# A minibinder against a putative pre-16S rRNA nuclease

A glycine marks this site on the putative pre-16S rRNA nuclease of Thermoanaerobacter pseudethanolicus. Lacking a side chain, it leaves a strand's backbone accessible beside helices that carry leucines, valines and a scattering of charges.

Target sequence: MRIMGLDVGDKTIGVAISDLSGTIAQGLTTIKRSSNKKDFERIKQIINEYEVGMIIVGLPKNMNGTLGPQGQKVMRFVEHLKEAFSIPIILWDERLTTVEAQRVLIEKADISRAKRKEVIDKLAAVLILQNYLDSQKNK

Starting binder, 64 residues: QEFDDDELFNLLQVFMLSKLAIVRKRKAGEDSSADEARFREAMRKLVEGGLKKEDLEEIKKKLQ

Here is the predicted structure of the unmutated complex.
């Protein structure tokens, strides 16, 4: 089975997928959000196509470990996601390393503002998923 | 715009993932030479495509 990583934003969801061995994350797509129903239909299609057995959702936290408004929105999204799907869904703390590094690179890259958002979301999903996968390798 | 957006994404993905692998493997005492080669190649291609080396070095410092 494969593992899916999600970076949940207000207007978009970045999607990454693991290889079959659960070792390496790769960016898959960015979902343009419309409604929970339509968003979840797209997620369901991906789960079925790639035989996803687990979802990792990035959880933004303030540096002091508290949830801000975006973290609260992600928590509510995950509550609805758990109602819609029976596979395991794990929240993964985004504070370690990769989000700030991603921002610097993409903000300096010479790409259009709209396309930059898709790149940001997809790369964030990759980094969230890869961090989770790496945490599992030394068991 | 010197990159195709897919090319930019792929290079950024390699750049970040290879650096993460280097950090993890060095902490574990594992050989990271293949990851180091991929990291250098990704950095070179990103610079050739118009990203500033200073920006890429800033990321490298944050991931030490």
């Amino acid at each position: 089975m494969r593992i899916m990583g999600l970076d949940v934003g207000d207007k978009t969801i970045g999607v990454a997928i693991s290889d079959l061995s659960g070792t390496i994350a790769q960016g898959l797509t960015t979902i343009k959000r419309s409604s929970n129903k339509k968003d979840f239909e797209r997620i369901k299609q991906i789960i079925n196509e790639y035989e996803v057995g687990m979802i990792i959702v990035g959880l933004p936290k303030n540096m002091n470990g508290t949830l801000g408004p975006q973290g609260q929105k992600v928590m509510r999204f995950v509550e609805h996601l758990k109602e819609a799907f029976s596979i395991p869904i794990i929240l993964w703390d985004e504070r370690l390393t990769t989000v700030e590094a991603q921002r610097v690179l993409i903000e300096k890259a010479d790409i259009s503002r709209a396309k930059r958002k898709e790149v940001i979301d997809k790369l964030a999903a990759v980094l969230i998923l890869q961090n989770y996968l790496d945490s599992q390798k030394n068991k | 715009q010197e990159f195709d957006d897919d090319e930019l994404f792929n290079l950024l993905q390699v750049f970040m993932l290879s650096k993460l692998a280097i950090v993890r493997k060095r902490k574990a005492g594992e050989d990271s030479s293949a990851d180091e080669a991929r990291f250098r190649e990704a950095m070179r291609k990103l610079v050739e495509g118009g990203l500033k080396k200073e920006d890429l070095e800033e990321i490298k410092k944050k991931l030490q």

Every structure and outcome here comes from a model's prediction, and none from an experiment.

The binder's helix 1 lies across that glycine, target Gly27, and target Leu123 and Val126, while its helix 3 covers target Ala101 and Leu105. Each step modifies the running best, and substitutions carry forward only where stated. Residues belong to the binder unless marked as the target's.

## Helices 1 and 3 and the loops

Problem 1. What follows from combining p.Leu8Phe, p.Phe15Trp, p.Leu51Gly and p.Asp55Met?

Solution. The variant greatly underperforms the start in silico. Leu8, Leu51 and Asp55 originally meet target Ile111, Ala109 and Lys108, respectively, while Phe15 has no steady partner. The variant cannot be placed reliably. Extra bulk on helix 1 or a looser loop at Gly51 could contribute, but neither is isolated.

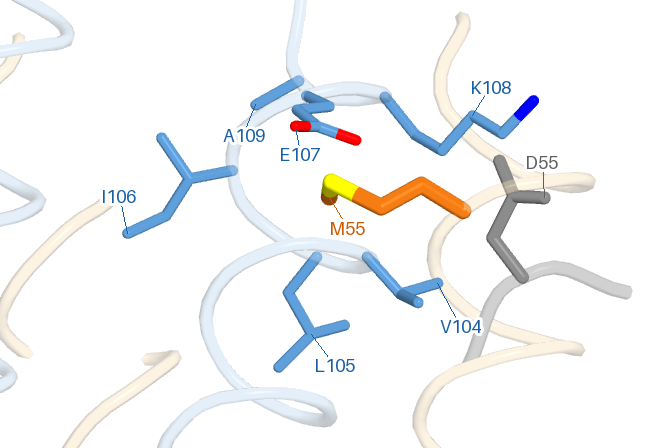
Substitution p.Asp55Met is overlaid on the earlier pose, old side chain gray and new orange, with target residues including Leu105 and Lys108 in blue. Only one of the repeated predictions is pictured each time, with dashes for its possible hydrogen bonds; only those that persist from model to model count as bonds in the text.

Problem 2. How does p.Asp5Ala, early in helix 1, fare?

Solution. It is predicted to bind more tightly and is kept. Alanine rests against target Lys115 as aspartate does, and Phe9 gains target Val119. Removing an acid beside a lysine might seem costly, but Asp5 shows no salt bridge. Alanine may simply be easier to bury.

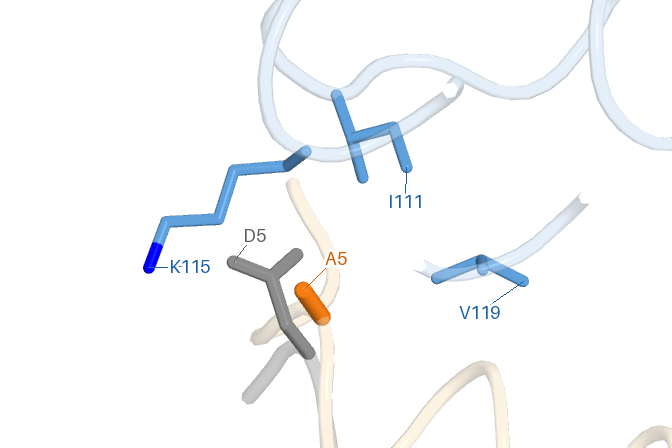
Substitution p.Asp5Ala appears with target Ile111, Lys115 and Val119.

Problem 3. What do p.Phe9Trp, p.Arg24Asp and p.Asp55Met do together?

Solution. They are computed to be strongly unfavorable. In the running best, Phe9 nestles among target Gly27, Val119, Lys122, Leu123 and Val126, Arg24 lies near target Lys137, and Asp55 forms a salt bridge with target Lys108. No dependable pose emerges afterward. Tryptophan may overfill the pocket, and methionine cannot form the bridge, but their shares are unknown.

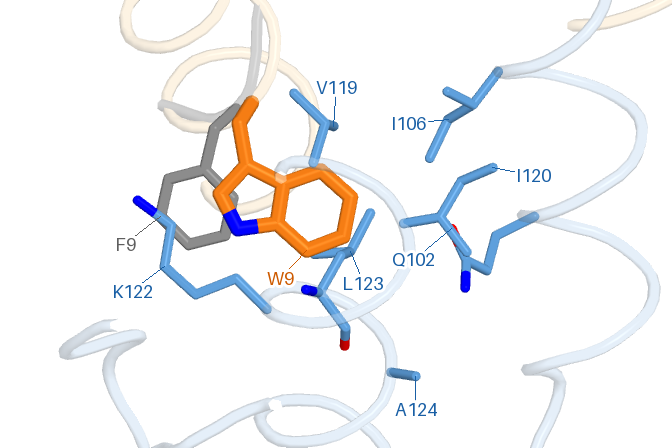
Substitution p.Phe9Trp is overlaid on the earlier pose near target Val119, Lys122 and Leu123.

## Helix 3 and the N-terminal loop

Problem 4. What is the effect of p.Ile59Glu in helix 3?

Solution. Predicted binding is about unchanged, so Ile59 stays. Both side chains lie against target Ala101 and Leu105, and Leu8 picks up target Ala109. Glutamate's methylene groups may supply some of isoleucine's nonpolar surface.

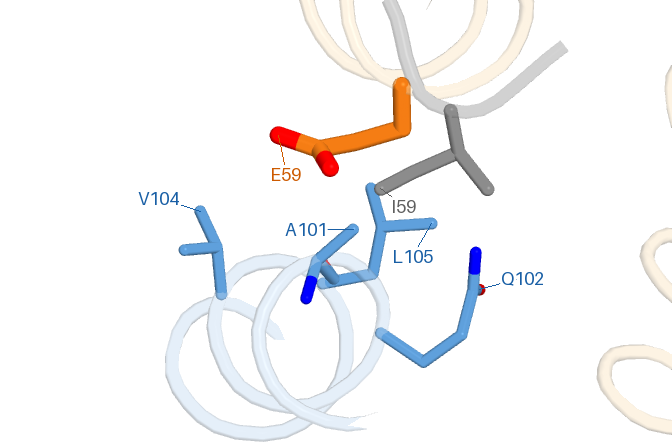
Target Ala101 and Leu105 are drawn beside p.Ile59Glu.

Problem 5. How does p.Glu2Lys, in the N-terminal loop, compare?

Solution. It outperforms the running best in silico by a wide margin and carries forward. Glu2 only grazes target Asp110, Ile111 and Ser112, whereas Lys2 settles against that aspartate, plausibly turning repulsion into attraction. Elsewhere, Met16, Asp55 and Ile59 gain target Val126, Leu105 and Gln102, respectively.

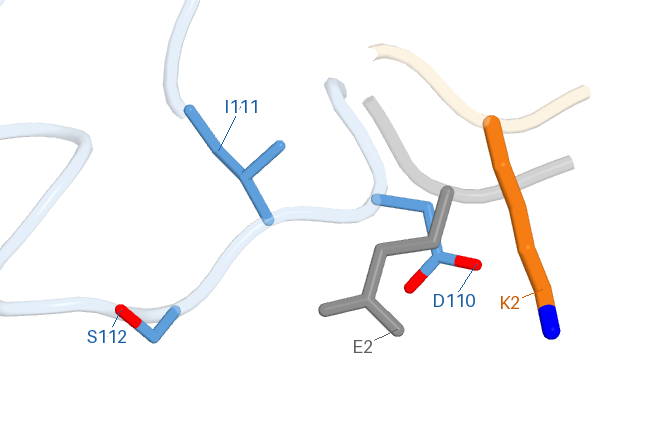
Substitution p.Glu2Lys appears with target Asp110, Ile111 and Ser112.

Problem 6. With Lys2 present, what does p.Ile59Glu do?

Solution. It is now inferior by the score and is dropped. Position 59 keeps target Ala101 and Leu105 but loses target Gln102. Leu51 and Asp55 release target Leu105, and Lys62 leaves target Thr97, although Leu8 and Leu12 gain contacts. The contrast with step 4 suggests that glutamate's cost depends on how helix 3 is seated.

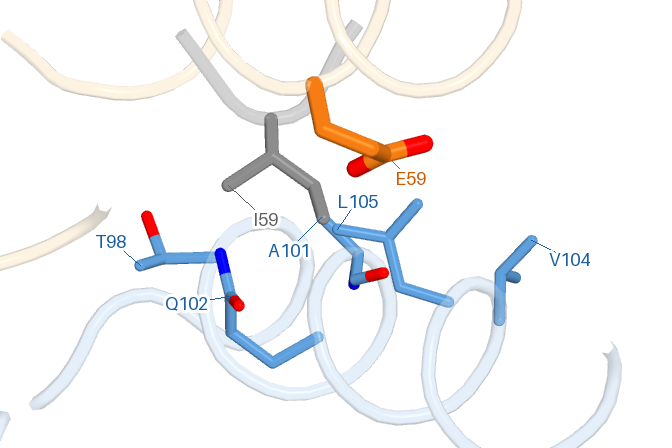
Target Ala101, Gln102 and Leu105 are drawn beside p.Ile59Glu.

## The face of helix 1

Problem 7. What follows from p.Leu8Glu, p.Leu17Pro and p.Leu20Phe?

Solution. The variant is predicted to bind far more weakly. Beforehand, Leu17 covers target Val126 and Gln130, Leu20 shares that glutamine, and Leu8 skims nonpolar target Ile106, Ala109 and Ile111. The new arrangement is uncertain. Proline could disrupt helix 1, and glutamate may suit its neighbors poorly, but this step cannot separate the causes.

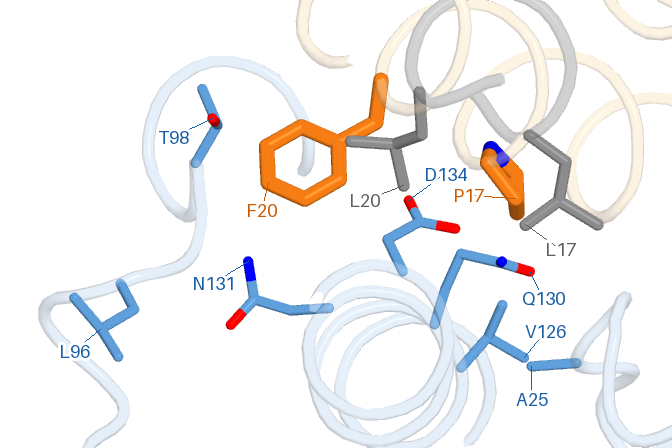
Substitutions p.Leu20Phe and p.Leu17Pro appear with target Val126, Gln130 and Asn131.

Problem 8. How does p.Phe9Arg fare?

Solution. This single substitution is computed to be highly unfavorable. Arginine retains target Val119 and Lys122 but gives up target Gly27 and Leu123. Gln13 also loses its hydrogen bond to the target Gly27 backbone, and Met16 and Leu17 leave target Val126. New contacts at Leu8 and Leu12 do not compensate. The phenyl ring apparently seats the helix in a largely nonpolar pocket where a charged side chain fits poorly.

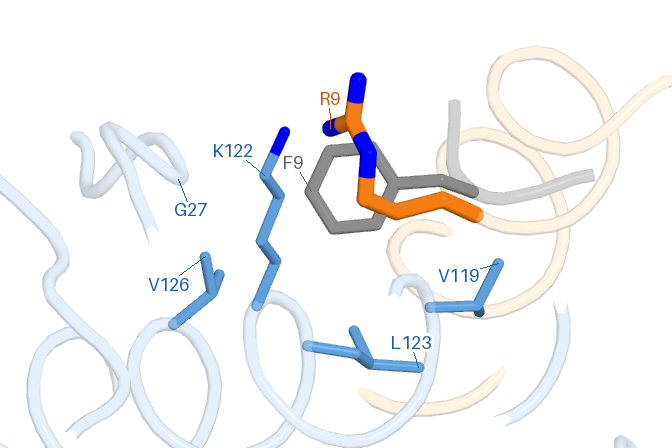
Target Gly27, Val119, Lys122 and Leu123 are drawn around p.Phe9Arg.

Problem 9. What do p.Ala5Met, p.Gln13Asn and p.Arg24Asn do together?

Solution. The combination is far inferior by the score. In the running best, Ala5 meets target Lys115, Gln13 bonds to the target Gly27 backbone, and Arg24 pairs with target Asp134. The variant has no trustworthy placement. Asparagine may be too short at position 13 and lacks the charge for a salt bridge at 24, though neither effect is tested alone.

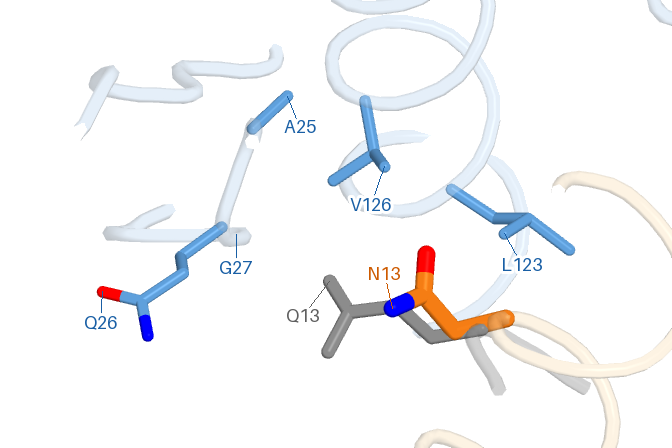
Substitution p.Gln13Asn appears with target Gln26, Gly27 and Val126.

Problem 10. What is the effect of p.Leu8Phe, p.Leu12Gln and p.Leu63Arg?

Solution. In silico, the variant underperforms badly. Leu8 and Leu63 make only glancing contacts beforehand, while Leu12 presses on target Ile106 and Leu123. A polar amide on that hydrophobic patch is a plausible cost, but the new pose is unresolved and the substitutions come together.

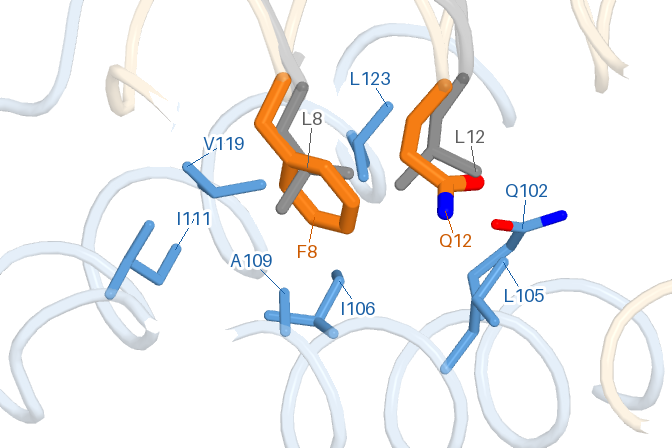
Target Ile106, Ile111 and Leu123 accompany p.Leu8Phe and p.Leu12Gln.

Problem 11. How does p.Leu20Met compare?

Solution. It is roughly level by the score and is not kept. Methionine preserves the contact with target Gln130 and adds target Asn131, while Met16 loses target Val126 and Lys62 loses target Thr98. Either nonpolar side chain seems acceptable here.

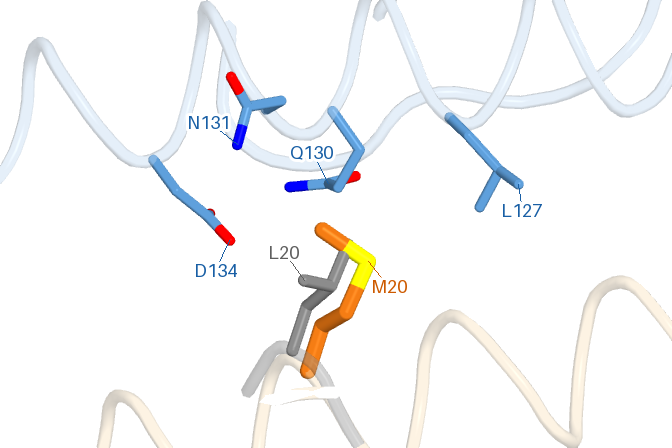
Substitution p.Leu20Met appears with target Gln130 and Asn131.

## The rim of the interface

Problem 12. What follows from p.Phe3Leu, p.Lys19Gly, p.Leu20Met and p.Glu58Lys?

Solution. The set is computed to be favorable, and all four carry forward. Position 3 still brushes target Asp110 and Ile111, position 20 still meets target Gln130, and positions 19 and 58 have no steady partners. Met16 trades target Val126 for target Thr98, while Lys62 leaves target Thr97 and Thr98. These contacts do not explain the gain.

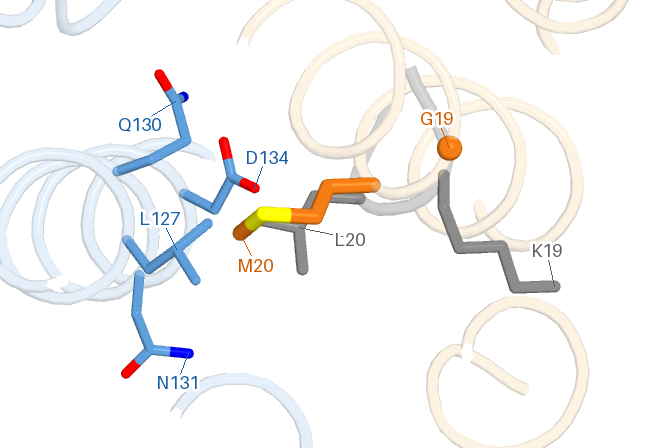
Target Leu127, Gln130 and Asn131 accompany p.Leu20Met and p.Lys19Gly.

Problem 13. How do p.Asp4Ser, p.Ala5Ser, p.Leu11Asn and p.Lys62Ala fare?

Solution. Weaker binding is predicted, so the running best stands. Ser5 keeps target Lys115, and position 11 remains without a partner. Position 4 loses its faint touch on target Ile111, position 62 loses target Ala101, and Met16 leaves target Thr98. Those losses, or the lower helix propensity of Ser5 and Asn11, may contribute.

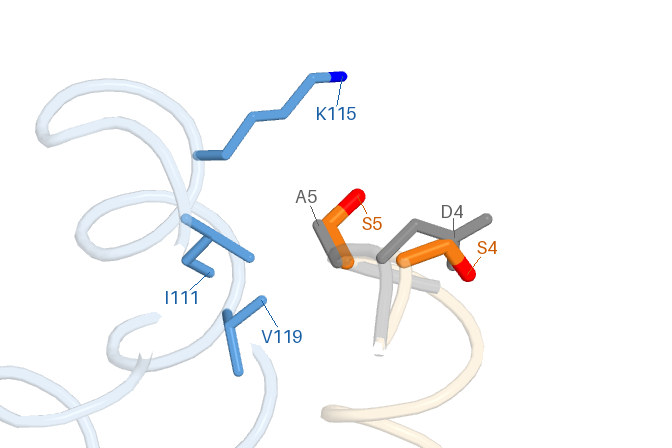
Substitutions p.Ala5Ser and p.Asp4Ser appear with target Ile111 and Lys115.

Problem 14. What does the reversal p.Lys58Glu do in helix 3?

Solution. It is computed to be about neutral, and Lys58 remains. Neither side chain engages the target steadily, which suggests that this charge contributes little to the gain in step 12.

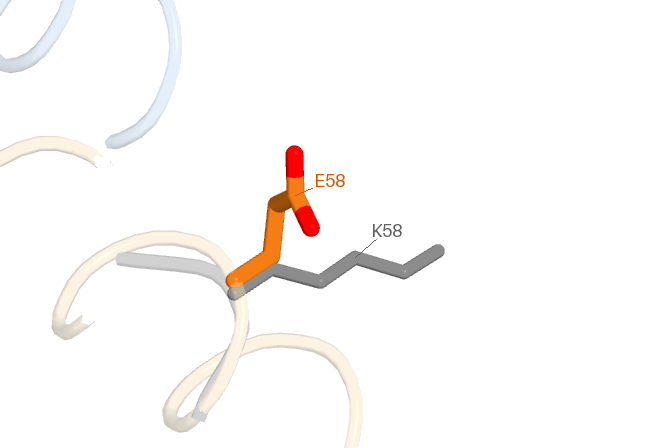
Substitution p.Lys58Glu is shown with no target residue near enough to draw.

Problem 15. What is the effect of p.Gly19Lys, p.Ile59Glu and p.Lys60Met?

Solution. Superior by the score, this variant becomes the running best. Glu59 keeps target Ala101 and Leu105 and adds target Val104, Met60 grazes target Ala101, and Lys19 has no steady partner. Gln13, Met20 and Leu63 gain target Leu123, Thr98 and Thr97, respectively, while Leu51 loses target Leu105. Replacing glycine may steady helix 1. Glu59 alone brings no gain in steps 4 and 6, so it cannot simply take the credit.

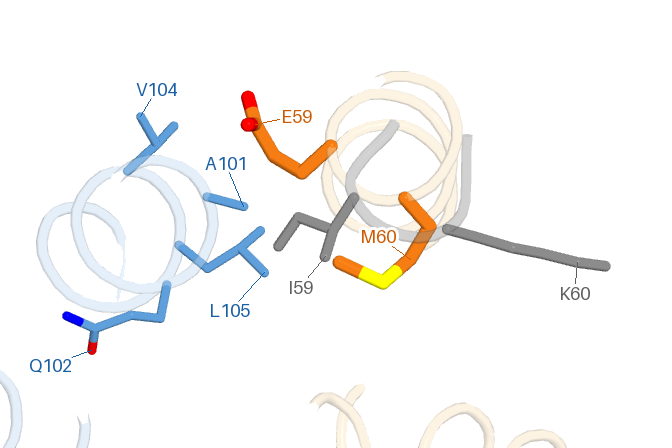
Target Ala101, Val104 and Leu105 accompany p.Ile59Glu and p.Lys60Met.

## Helix 1 and its neighbors

Problem 16. How do p.Phe9Tyr, p.Gln13Asn and p.Met60Ile compare?

Solution. Together they are predicted to bind much more weakly. Tyr9 keeps target Val119, Lys122 and Leu123 but loses target Gly27 and Val126. Asn13 retains only target Leu123, without the backbone hydrogen bond, and Ile60 has no steady contact. An added hydroxyl and a shortened amide may jointly spoil the fit against the target strand, although no substitution is isolated.

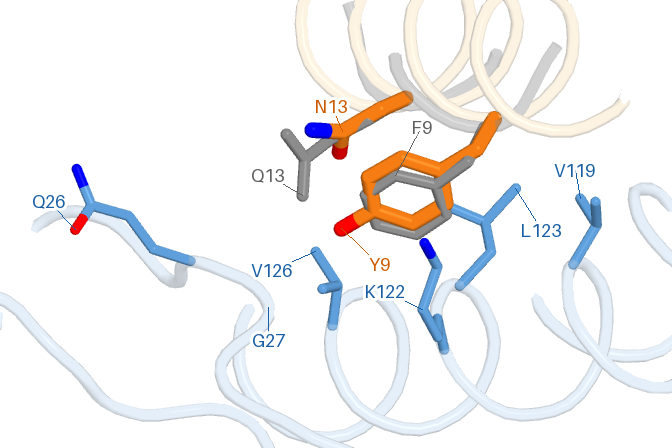
Substitutions p.Phe9Tyr and p.Gln13Asn appear with target Gln26, Gly27, Leu123 and Val126.

Problem 17. What follows from p.Leu12Trp, p.Met16Tyr, p.Arg24His and p.Glu59Leu?

Solution. The variant heavily underperforms in silico. Beforehand, Leu12 fits against target Ile106 and Leu123, and Met16 against target Thr98, Gln102 and Leu127. Large rings may crowd both sites, and mostly neutral histidine may forfeit the bridge to target Asp134. Without a reliable pose, these remain guesses.

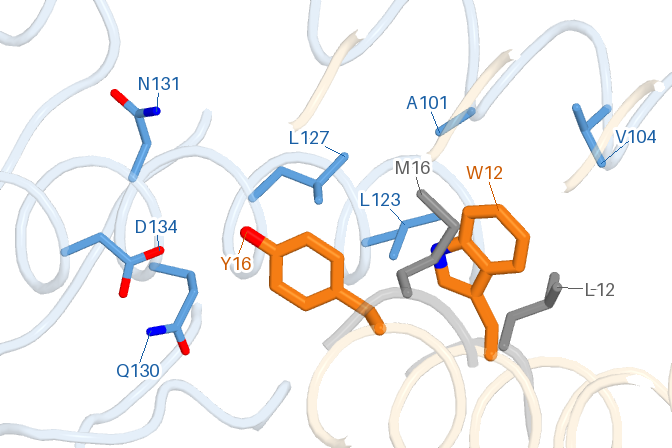
Target Leu123, Leu127 and Gln130 accompany p.Met16Tyr and p.Leu12Trp.

Problem 18. How does p.Phe15Leu fare?

Solution. It roughly ties the running best in silico, so Phe15 stays. The ring's light contact with target Leu105 disappears, and Gln13 loses target Val126. The ring seems to add little at this peripheral position.

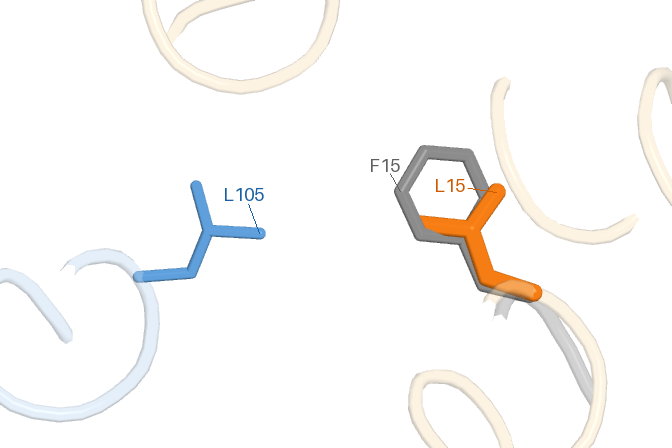
Substitution p.Phe15Leu appears with target Leu105.

Problem 19. What do p.Lys2Arg, p.Leu17Lys and p.Asp55Met do together?

Solution. They are computed to be strongly unfavorable. Arg2 preserves the salt bridge with target Asp110, and Met55 keeps target Lys108 while adding target Leu105. Lys17 loses target Ile24 but hydrogen-bonds to the target Ala25 backbone. Partly burying its charge beside target Val126 may cost more than that bond returns. Removing the acid at 55 is another candidate, since every variant carrying Met55 fares poorly, always alongside other substitutions.

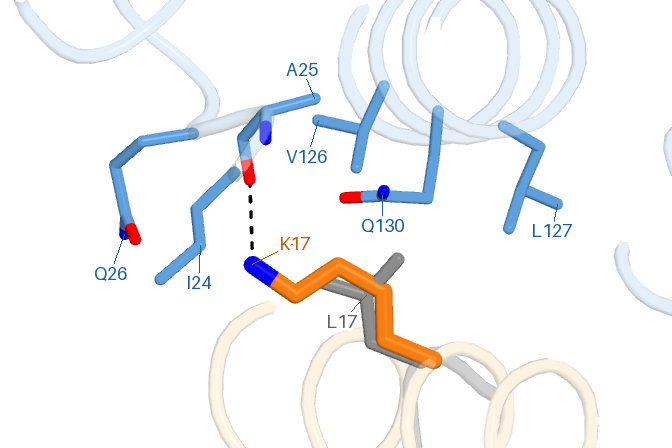
Target Ile24, Ala25, Val126 and Gln130 are drawn around p.Leu17Lys.

## The whole interface

The overall best comes from step 15 and is predicted to bind far more tightly than the start. It carries p.Glu2Lys, p.Phe3Leu, p.Asp5Ala, p.Leu20Met, p.Glu58Lys, p.Ile59Glu and p.Lys60Met, and its interface is modelled with confidence.

Final binder: QKLDADELFNLLQVFMLSKMAIVRKRKAGEDSSADEARFREAMRKLVEGGLKKEDLEKEMKKLQ

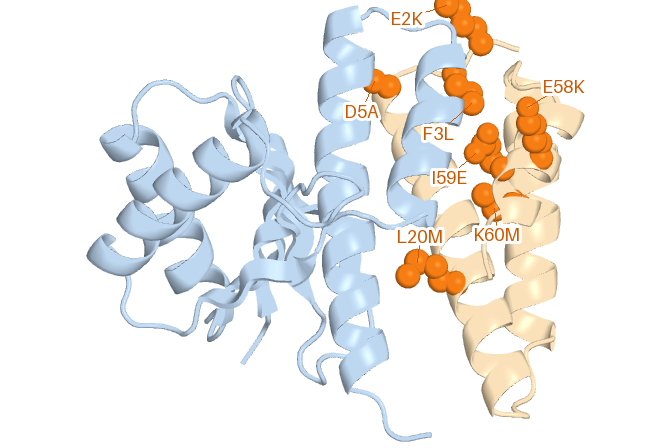
The final complex shows the target in pale blue and the binder in pale orange, with side chains that differ from the start as orange spheres.

The predictions favor a mostly nonpolar face on helix 1, with phenylalanine at 9 between target Gly27 and Leu123, and glutamine at 13 reaching the target strand's backbone. Leucines at 12 and 17, methionine at 16, and leucine or methionine at 20 complete that face. At the edges, they favor a positive residue at 2 beside target Asp110 and alanine over aspartate at 5. The best design also keeps Arg24 by target Asp134, Asp55 by target Lys108, and Leu56 on target Leu105, while the preference at 59 depends on context.

Single substitutions support the preferences at 2, 5 and 9 most directly, whereas most others rest on contacts and combined changes. With that caution, the predictions disfavor charges, bulkier rings or proline in the nonpolar face, a shorter amide at 13, and an acid facing target Asp110.